# Editing a minibinder against an Akkermansia GH16 protein

The target was a GH16 domain-containing protein from Akkermansia.

Target sequence, possibly a single domain: MKKSLFAVLLTACLCMSGKGEDVKPPKTLPGGWVYVWGDEFNGSKIDAKKWKPELGVVRNQGSQQTYTGRPKNMRVEDGCLVLETHFEKFANINYKKSQADWIKNTKFMPYTSGSVTTIKTKNFMFGRLEVRAKVPKTKGIWPAIWLLGKNKWGWPGNGEIDMLENISQQPDVVYSTFHLSPDGVSSRDASRGGTVKIDNLSDDFHTYVMEWDKDSIKLLVDDKLVKSIDLNTTNYTKDEGNPFRTPFYLILNSAVGGTWCEKAPKDGQGYPVKFLIDYVRFYQTKEHAQQAKQFDPETGLPKKK

Starting binder: SYDGEDLTDEQAEEVIERLLEAGDFSEDIKAKLRAAVLKLYEDMKDDGEKMTEEVVELIFEAIKAQF

Here is the predicted structure of the unmutated complex.
Amino acid sequence: MKKSLFAVLLTACLCMSGKGEDVKPPKTLPGGWVYVWGDEFNGSKIDAKKWKPELGVVRNQGSQQTYTGRPKNMRVEDGCLVLETHFEKFANINYKKSQADWIKNTKFMPYTSGSVTTIKTKNFMFGRLEVRAKVPKTKGIWPAIWLLGKNKWGWPGNGEIDMLENISQQPDVVYSTFHLSPDGVSSRDASRGGTVKIDNLSDDFHTYVMEWDKDSIKLLVDDKLVKSIDLNTTNYTKDEGNPFRTPFYLILNSAVGGTWCEKAPKDGQGYPVKFLIDYVRFYQTKEHAQQAKQFDPETGLPKKK
Amino acid sequence: SYDGEDLTDEQAEEVIERLLEAGDFSEDIKAKLRAAVLKLYEDMKDDGEKMTEEVVELIFEAIKAQF
């Protein structure tokens, strides 16, 4: 009975949540929010003016995937961005001979996957970012919705905002984390994170939200706070500035394995799987837009009058 | 099929040409694909990779995926 009712509800949810063409975001939200940018993933292809793929092995020593731009790994389908992970041996296009760097000295990976970014298309600074998504469930999968700072510092000094990380050995846990340098010079990761448990997380879409102004960042899932950070506590003391008062860009990806996530199977059992993104919506109030102009985009220090 | 044998450079180029002709590529795209495939092939070979037909095909598919 519960399986039959669940199947009927899923069919109804797919009809209601599987957006057809021409879905439009709300232009305003209560509290003075005005739509600025987003993607409803209408139509038949990824909008190349909004999204750029990451290609090859790009990070996380110990991971088992290489990213591709093929429709097999990243496409628009049924009103969603689809990031699909396959058990599939594939060459690393970033390979170079005689390199010590992991991303350049790995010849092949056993999995392919998708990763898209706004690195060259859209910076975010202050406002409300909403991402509605449905995570996959299988051994070794590590889907993420996250942002990196675009400023003077190298990682972790540039700042990282993880709205969602989910690792396969904890399938019902939403991780939300901030990464930063302790002082603007050190490369040590002084991360601050939180978790929320959502039973059967992979069974449905959830809405991941970042609310961000000059004073704080709040990371939520389905209106539940996962983690917040007070930006008066993130000032760098040695290379002065504040990474969370600078522009950030968005990344949507599914990684495989690594040191934190458990390894995916050697035989590919449980693959392929899909990470589905229903929409990305970015809103600002007038105050957020004005605040964003008050800070040096390289340092996050107040501009002089 | 070379069944896991380490190819000579001539044999690897023959595999690459077969793959180029099997696709529906313009001559401009064939030239770009060939150059990129050979570069990655040479880098892997120089680092001691056994250059089987399967490896050459994997290199070709990864480069093709960028086009």

None of these binders was made or assayed, and all structures and binding effects are predictions.

## D to E at position 47, A to H at position 65

In the starting binder, the initial baseline, loop residue D47 hydrogen-bonded to target Y95, S98 and K107, while A65 in helix 3 touched target R70. The variant was predicted to bind far more weakly. H65 kept its contact, but E47 held none steadily, and binder E49 stopped packing against target K107 and F108. The longer side chain may have unsettled the loop.

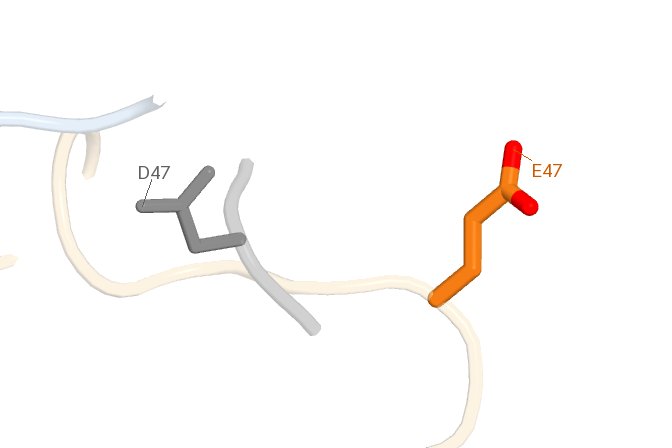
D to E at position 47, with the old binder overlaid on the new pose (old side chain gray, new orange; target residues, blue elsewhere, were too distant to draw). Here and below, any dashes link polar atoms that lie close in one sampled model; some don't hold up in repeat predictions, and the text doesn't count them.

## M to I at position 44, E to T at position 49

Binder M44, in helix 2, lay against target Y95, K107 and F108, and loop residue E49 formed a salt bridge with that lysine. Predicted binding was much weaker. No reliable pose emerged, so contacts could not explain why.

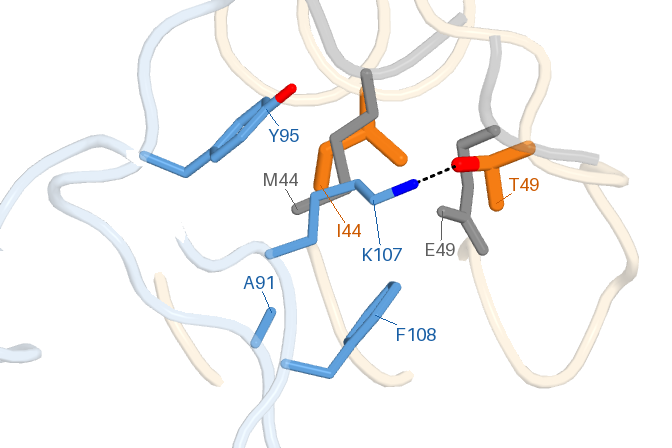
M to I at position 44 and E to T at position 49, with target A91, Y95, K107 and F108.

## E to T at position 49, A to S at position 62

Binder E49 touched target K107 and F108, and A62 in helix 3 sat against target F90 and A91. This pair was predicted to bind far more weakly. T49 hydrogen-bonded to K107, and S62 to the A91 backbone. These bonds probably did not repay losing a salt bridge and burying a hydroxyl.

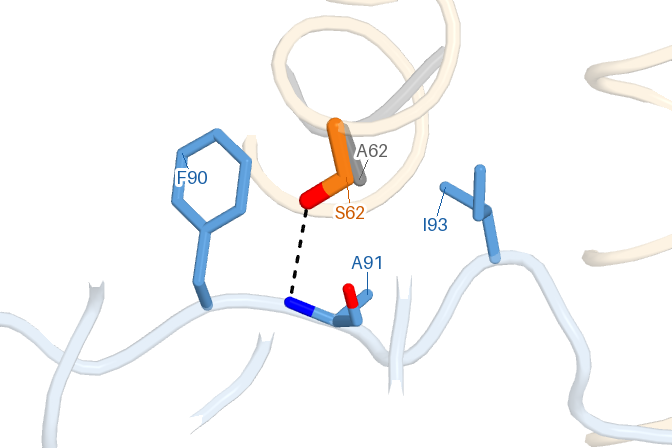
A to S at position 62, with target F90, A91 and I93.

## D to N at position 43, L to F at position 58

Binder D43 in helix 2 contacted target Y95 and K97, while L58 in helix 3 met target K89 and F108. Much weaker binding was predicted. The pose was uncertain, leaving crowding by the new ring only a guess.

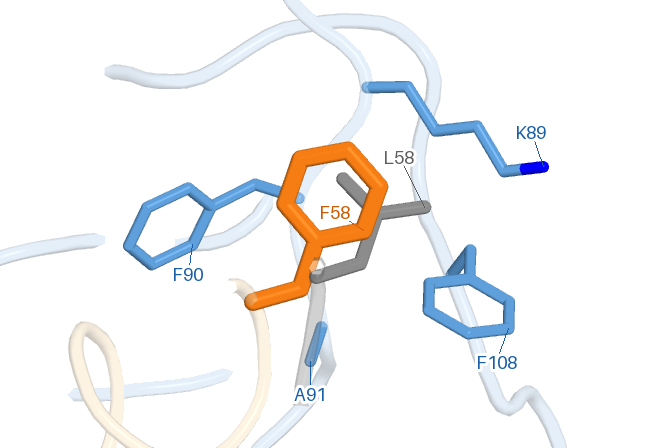
L to F at position 58, with target K89, F90, A91 and F108.

## V to T at position 55, I to P at position 63

In binder helix 3, V55 rested on target F108 and I63 grazed target I93. The variant was predicted to bind more weakly. P63 packed against I93 and binder Q66 reached target L55, but T55 scarcely met F108. Lost hydrophobic packing or proline's strain on the helix could have outweighed the gains.

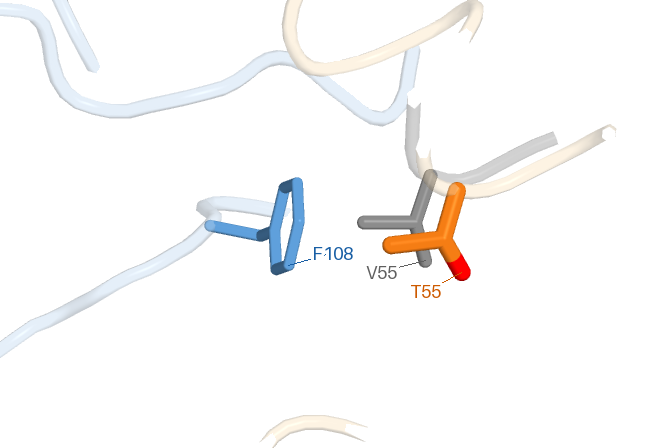
V to T at position 55, with target F108.

## D to Y at position 47, I to L at position 63

Binder D47 linked its loop to target Y95, K97, S98 and K107, whereas I63 only brushed target I93. Modelled binding weakened. L63 settled against I93, but Y47 found no stable partner and neighboring contacts rearranged. Aspartate's short, polar side chain seemed to suit this loop better.

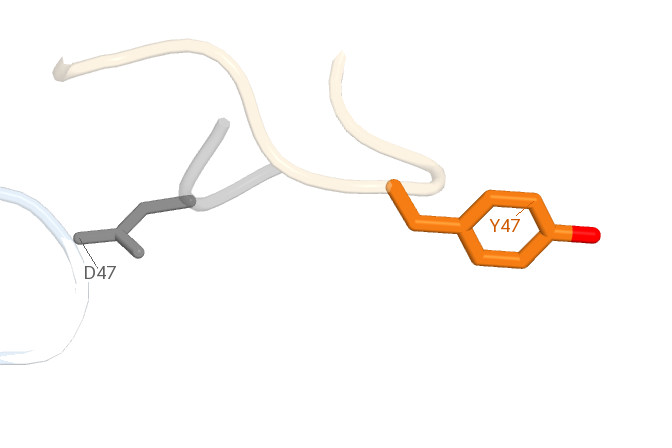
D to Y at position 47, with the old binder overlaid on the new pose and no target residue near enough to draw.

## D to Q at position 43, M to F at position 44

These binder neighbors both touched target Y95, with D43 also meeting K97 and M44 meeting K107 and F108. The variant was predicted to bind more tightly and became the baseline, carrying both edits forward.

F44 kept methionine's partners, added target A91 and hydrogen-bonded through its backbone to K107. Q43 touched target Y95 and K96 and bonded to the K97 backbone. Nearby, binder D46 moved its salt bridge from K97 to K107 and replaced D47 in bonding to Y95. The rigid ring may have filled the space between the target's aromatics while glutamine supplied polar reach, though neither edit was tested alone.

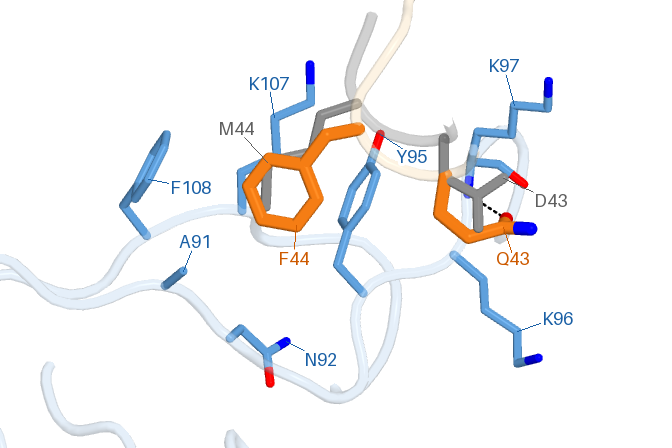
D to Q at position 43 and M to F at position 44, with target A91, Y95, K96, K97, K107 and F108.

## F to W at position 44, E to Q at position 61

Binder F44 sat among target A91, Y95, K107 and F108, and E61 in helix 3 skimmed target F90. Against the new baseline, predicted binding was far weaker. The binder could not be placed reliably; perhaps tryptophan was too bulky.

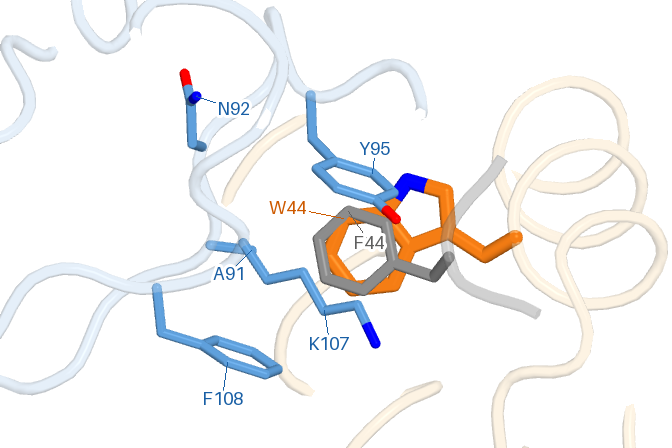
F to W at position 44, with target A91, Y95, K107 and F108.

## V to E at position 55, L to I at position 58

Binder V55 and L58 shared target F108, and L58 also touched K89. The variant was predicted to bind more weakly. E55 gained a salt bridge to K89 and I58 added target F90 and A91, but binder A62 lost A91. Isoleucine, which branches near the backbone, may have shifted how the helix sat.

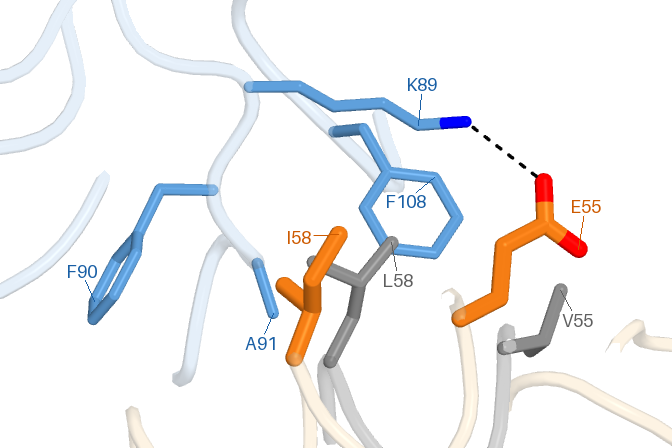
V to E at position 55 and L to I at position 58, with target K89, F90, A91 and F108.

## M to F at position 51, L to I at position 58

Binder loop residue M51 had no lasting target contact, while L58 leaned on target K89 and F108. The prediction was for much weaker binding. F51 hardly reached target K107, I58 again added F90 and A91, and binder D46 lost its bonds to target Y95 and K107. Those polar losses may have contributed.

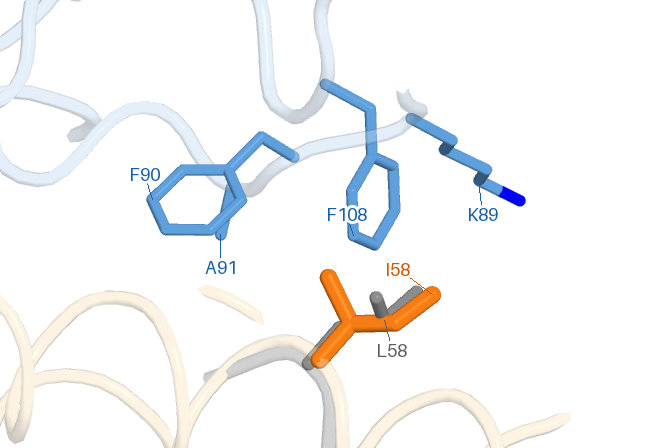
L to I at position 58, with target K89, F90, A91 and F108.

## Q to I at position 43, L to I at position 58

Binder Q43 engaged target Y95, K96 and the K97 backbone, and L58 met K89 and F108. This combination was predicted to bind far more weakly. I58 spread its contacts as before, but I43 retained only Y95, and binder F44 and D46 lost hydrogen bonds. Removing glutamine's amide plausibly loosened this polar network.

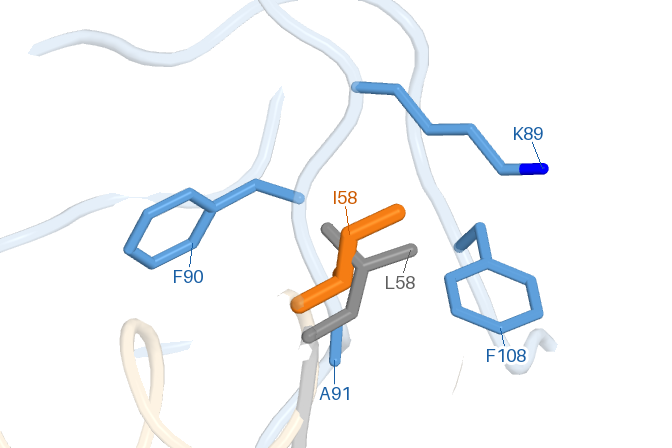
L to I at position 58, beside target K89, F90, A91 and F108.

## L to I at position 40, Q to I at position 43

In binder helix 2, L40 lay on target I93 and Q43 bonded to the target's K97 backbone. Computed binding weakened sharply. I40 only grazed I93, I43 touched just Y95, and binder F44 lost its A91 contact and K107 hydrogen bond. The branched replacements may have displaced the helix.

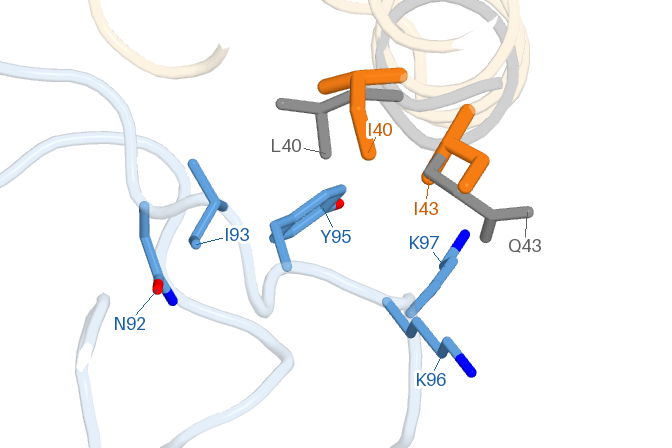
L to I at position 40 and Q to I at position 43, with target I93, Y95, K96 and K97.

## S to N at position 1, L to I at position 58

The binder's terminal S1 had no steady partner, while L58 contacted target K89 and F108. The variant was predicted to bind much more weakly. N1 remained unengaged, making I58 the likelier cause, even though it added target F90 and A91. The contacts did not explain the loss.

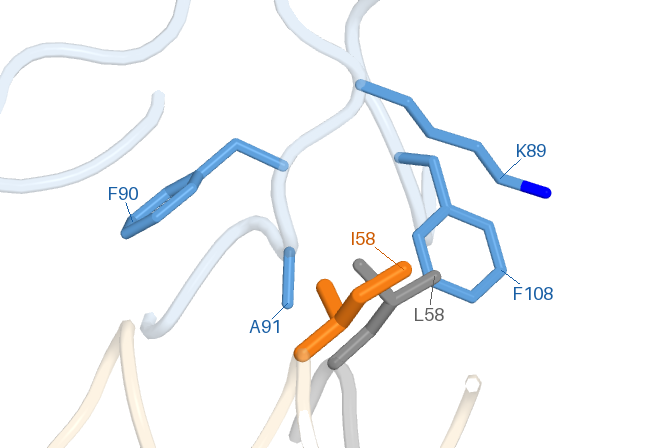
L to I at position 58, near target K89, F90, A91 and F108.

## F to L at position 44, L to I at position 58

Binder F44 and L58 both pressed against target F108, from different helices. Far weaker binding was predicted. Without a dependable pose, any cost of removing the aromatic ring could not be separated from that of I58.

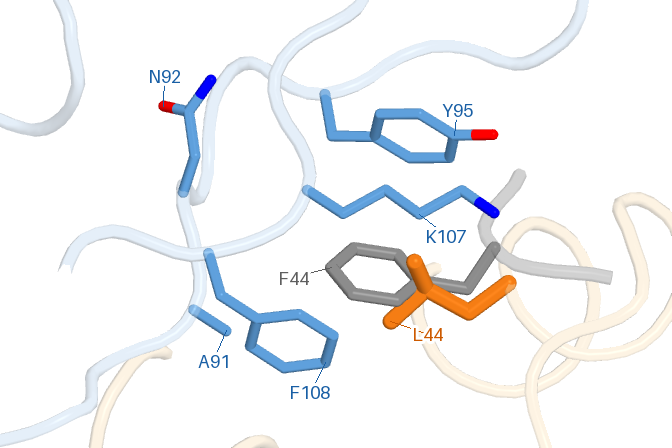
F to L at position 44, with target A91, Y95, K107 and F108.

## L to K at position 58, A to G at position 62

Binder L58 covered target K89 and F108, and A62 met F90 and A91. This variant was predicted to bind far more weakly. Its placement was unresolved, though a positive charge beside K89 and a helix-loosening glycine were both plausible liabilities.

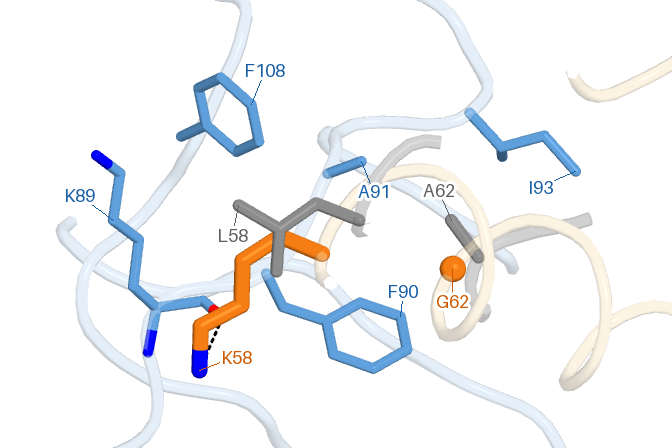
L to K at position 58 and A to G at position 62, with target K89, F90, A91, I93 and F108.

## E to K at position 57, Q to L at position 66

In binder helix 3, E57 made no persistent target contact and Q66 touched target I93. Predicted to bind more tightly, the variant became the baseline with both edits. K57 stayed unengaged and L66 kept I93, while binder Q43 and E49 lost some packing. Leucine probably matched the nonpolar I93 better, although the charge reversal could also have helped.

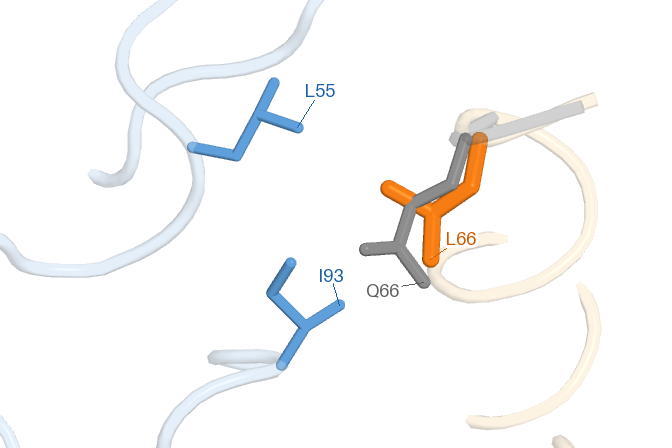
Q to L at position 66, with target L55 and I93.

## The final design and what the predictions favor

The best design carried Q43, F44, K57 and L66. It was predicted to bind far more tightly than the start, with a confidently modelled interface.

Final binder: SYDGEDLTDEQAEEVIERLLEAGDFSEDIKAKLRAAVLKLYEQFKDDGEKMTEEVVKLIFEAIKALF

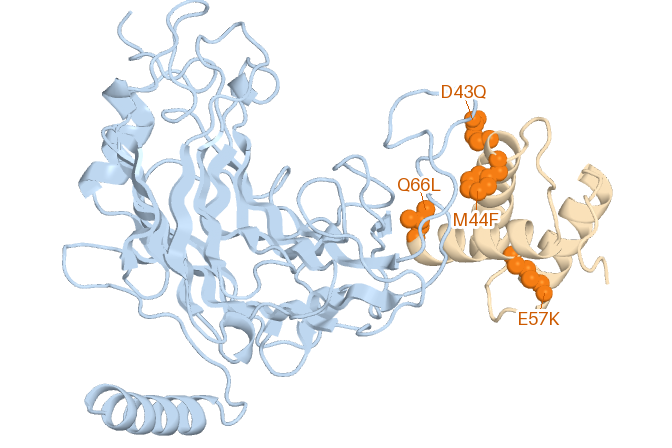
The final complex, with the target pale blue, the binder pale orange and side chains that differ from the start as orange spheres.

Against these target loops, the predictions favored a closely fitted hydrophobic center: binder F44 against target A91, Y95, K107 and F108, with binder V55 and L58 also on F108. Small binder A62 suited target F90 and A91, A65 met target R70, and binder L40 and L66 covered target I93. At the polar edge, they favored binder Q43 bonding to the target's K97 backbone, and acidic D46 and E49 pairing with target K107.

Because edits came in pairs, the warnings are tentative. The predictions disfavored replacing binder L58, even with an isoleucine that touched more residues. They also argued against isoleucine, leucine or tryptophan at position 44, isoleucine at 43, larger residues at 47, threonine at 49, polar residues at 55, and proline or glycine within helix 3.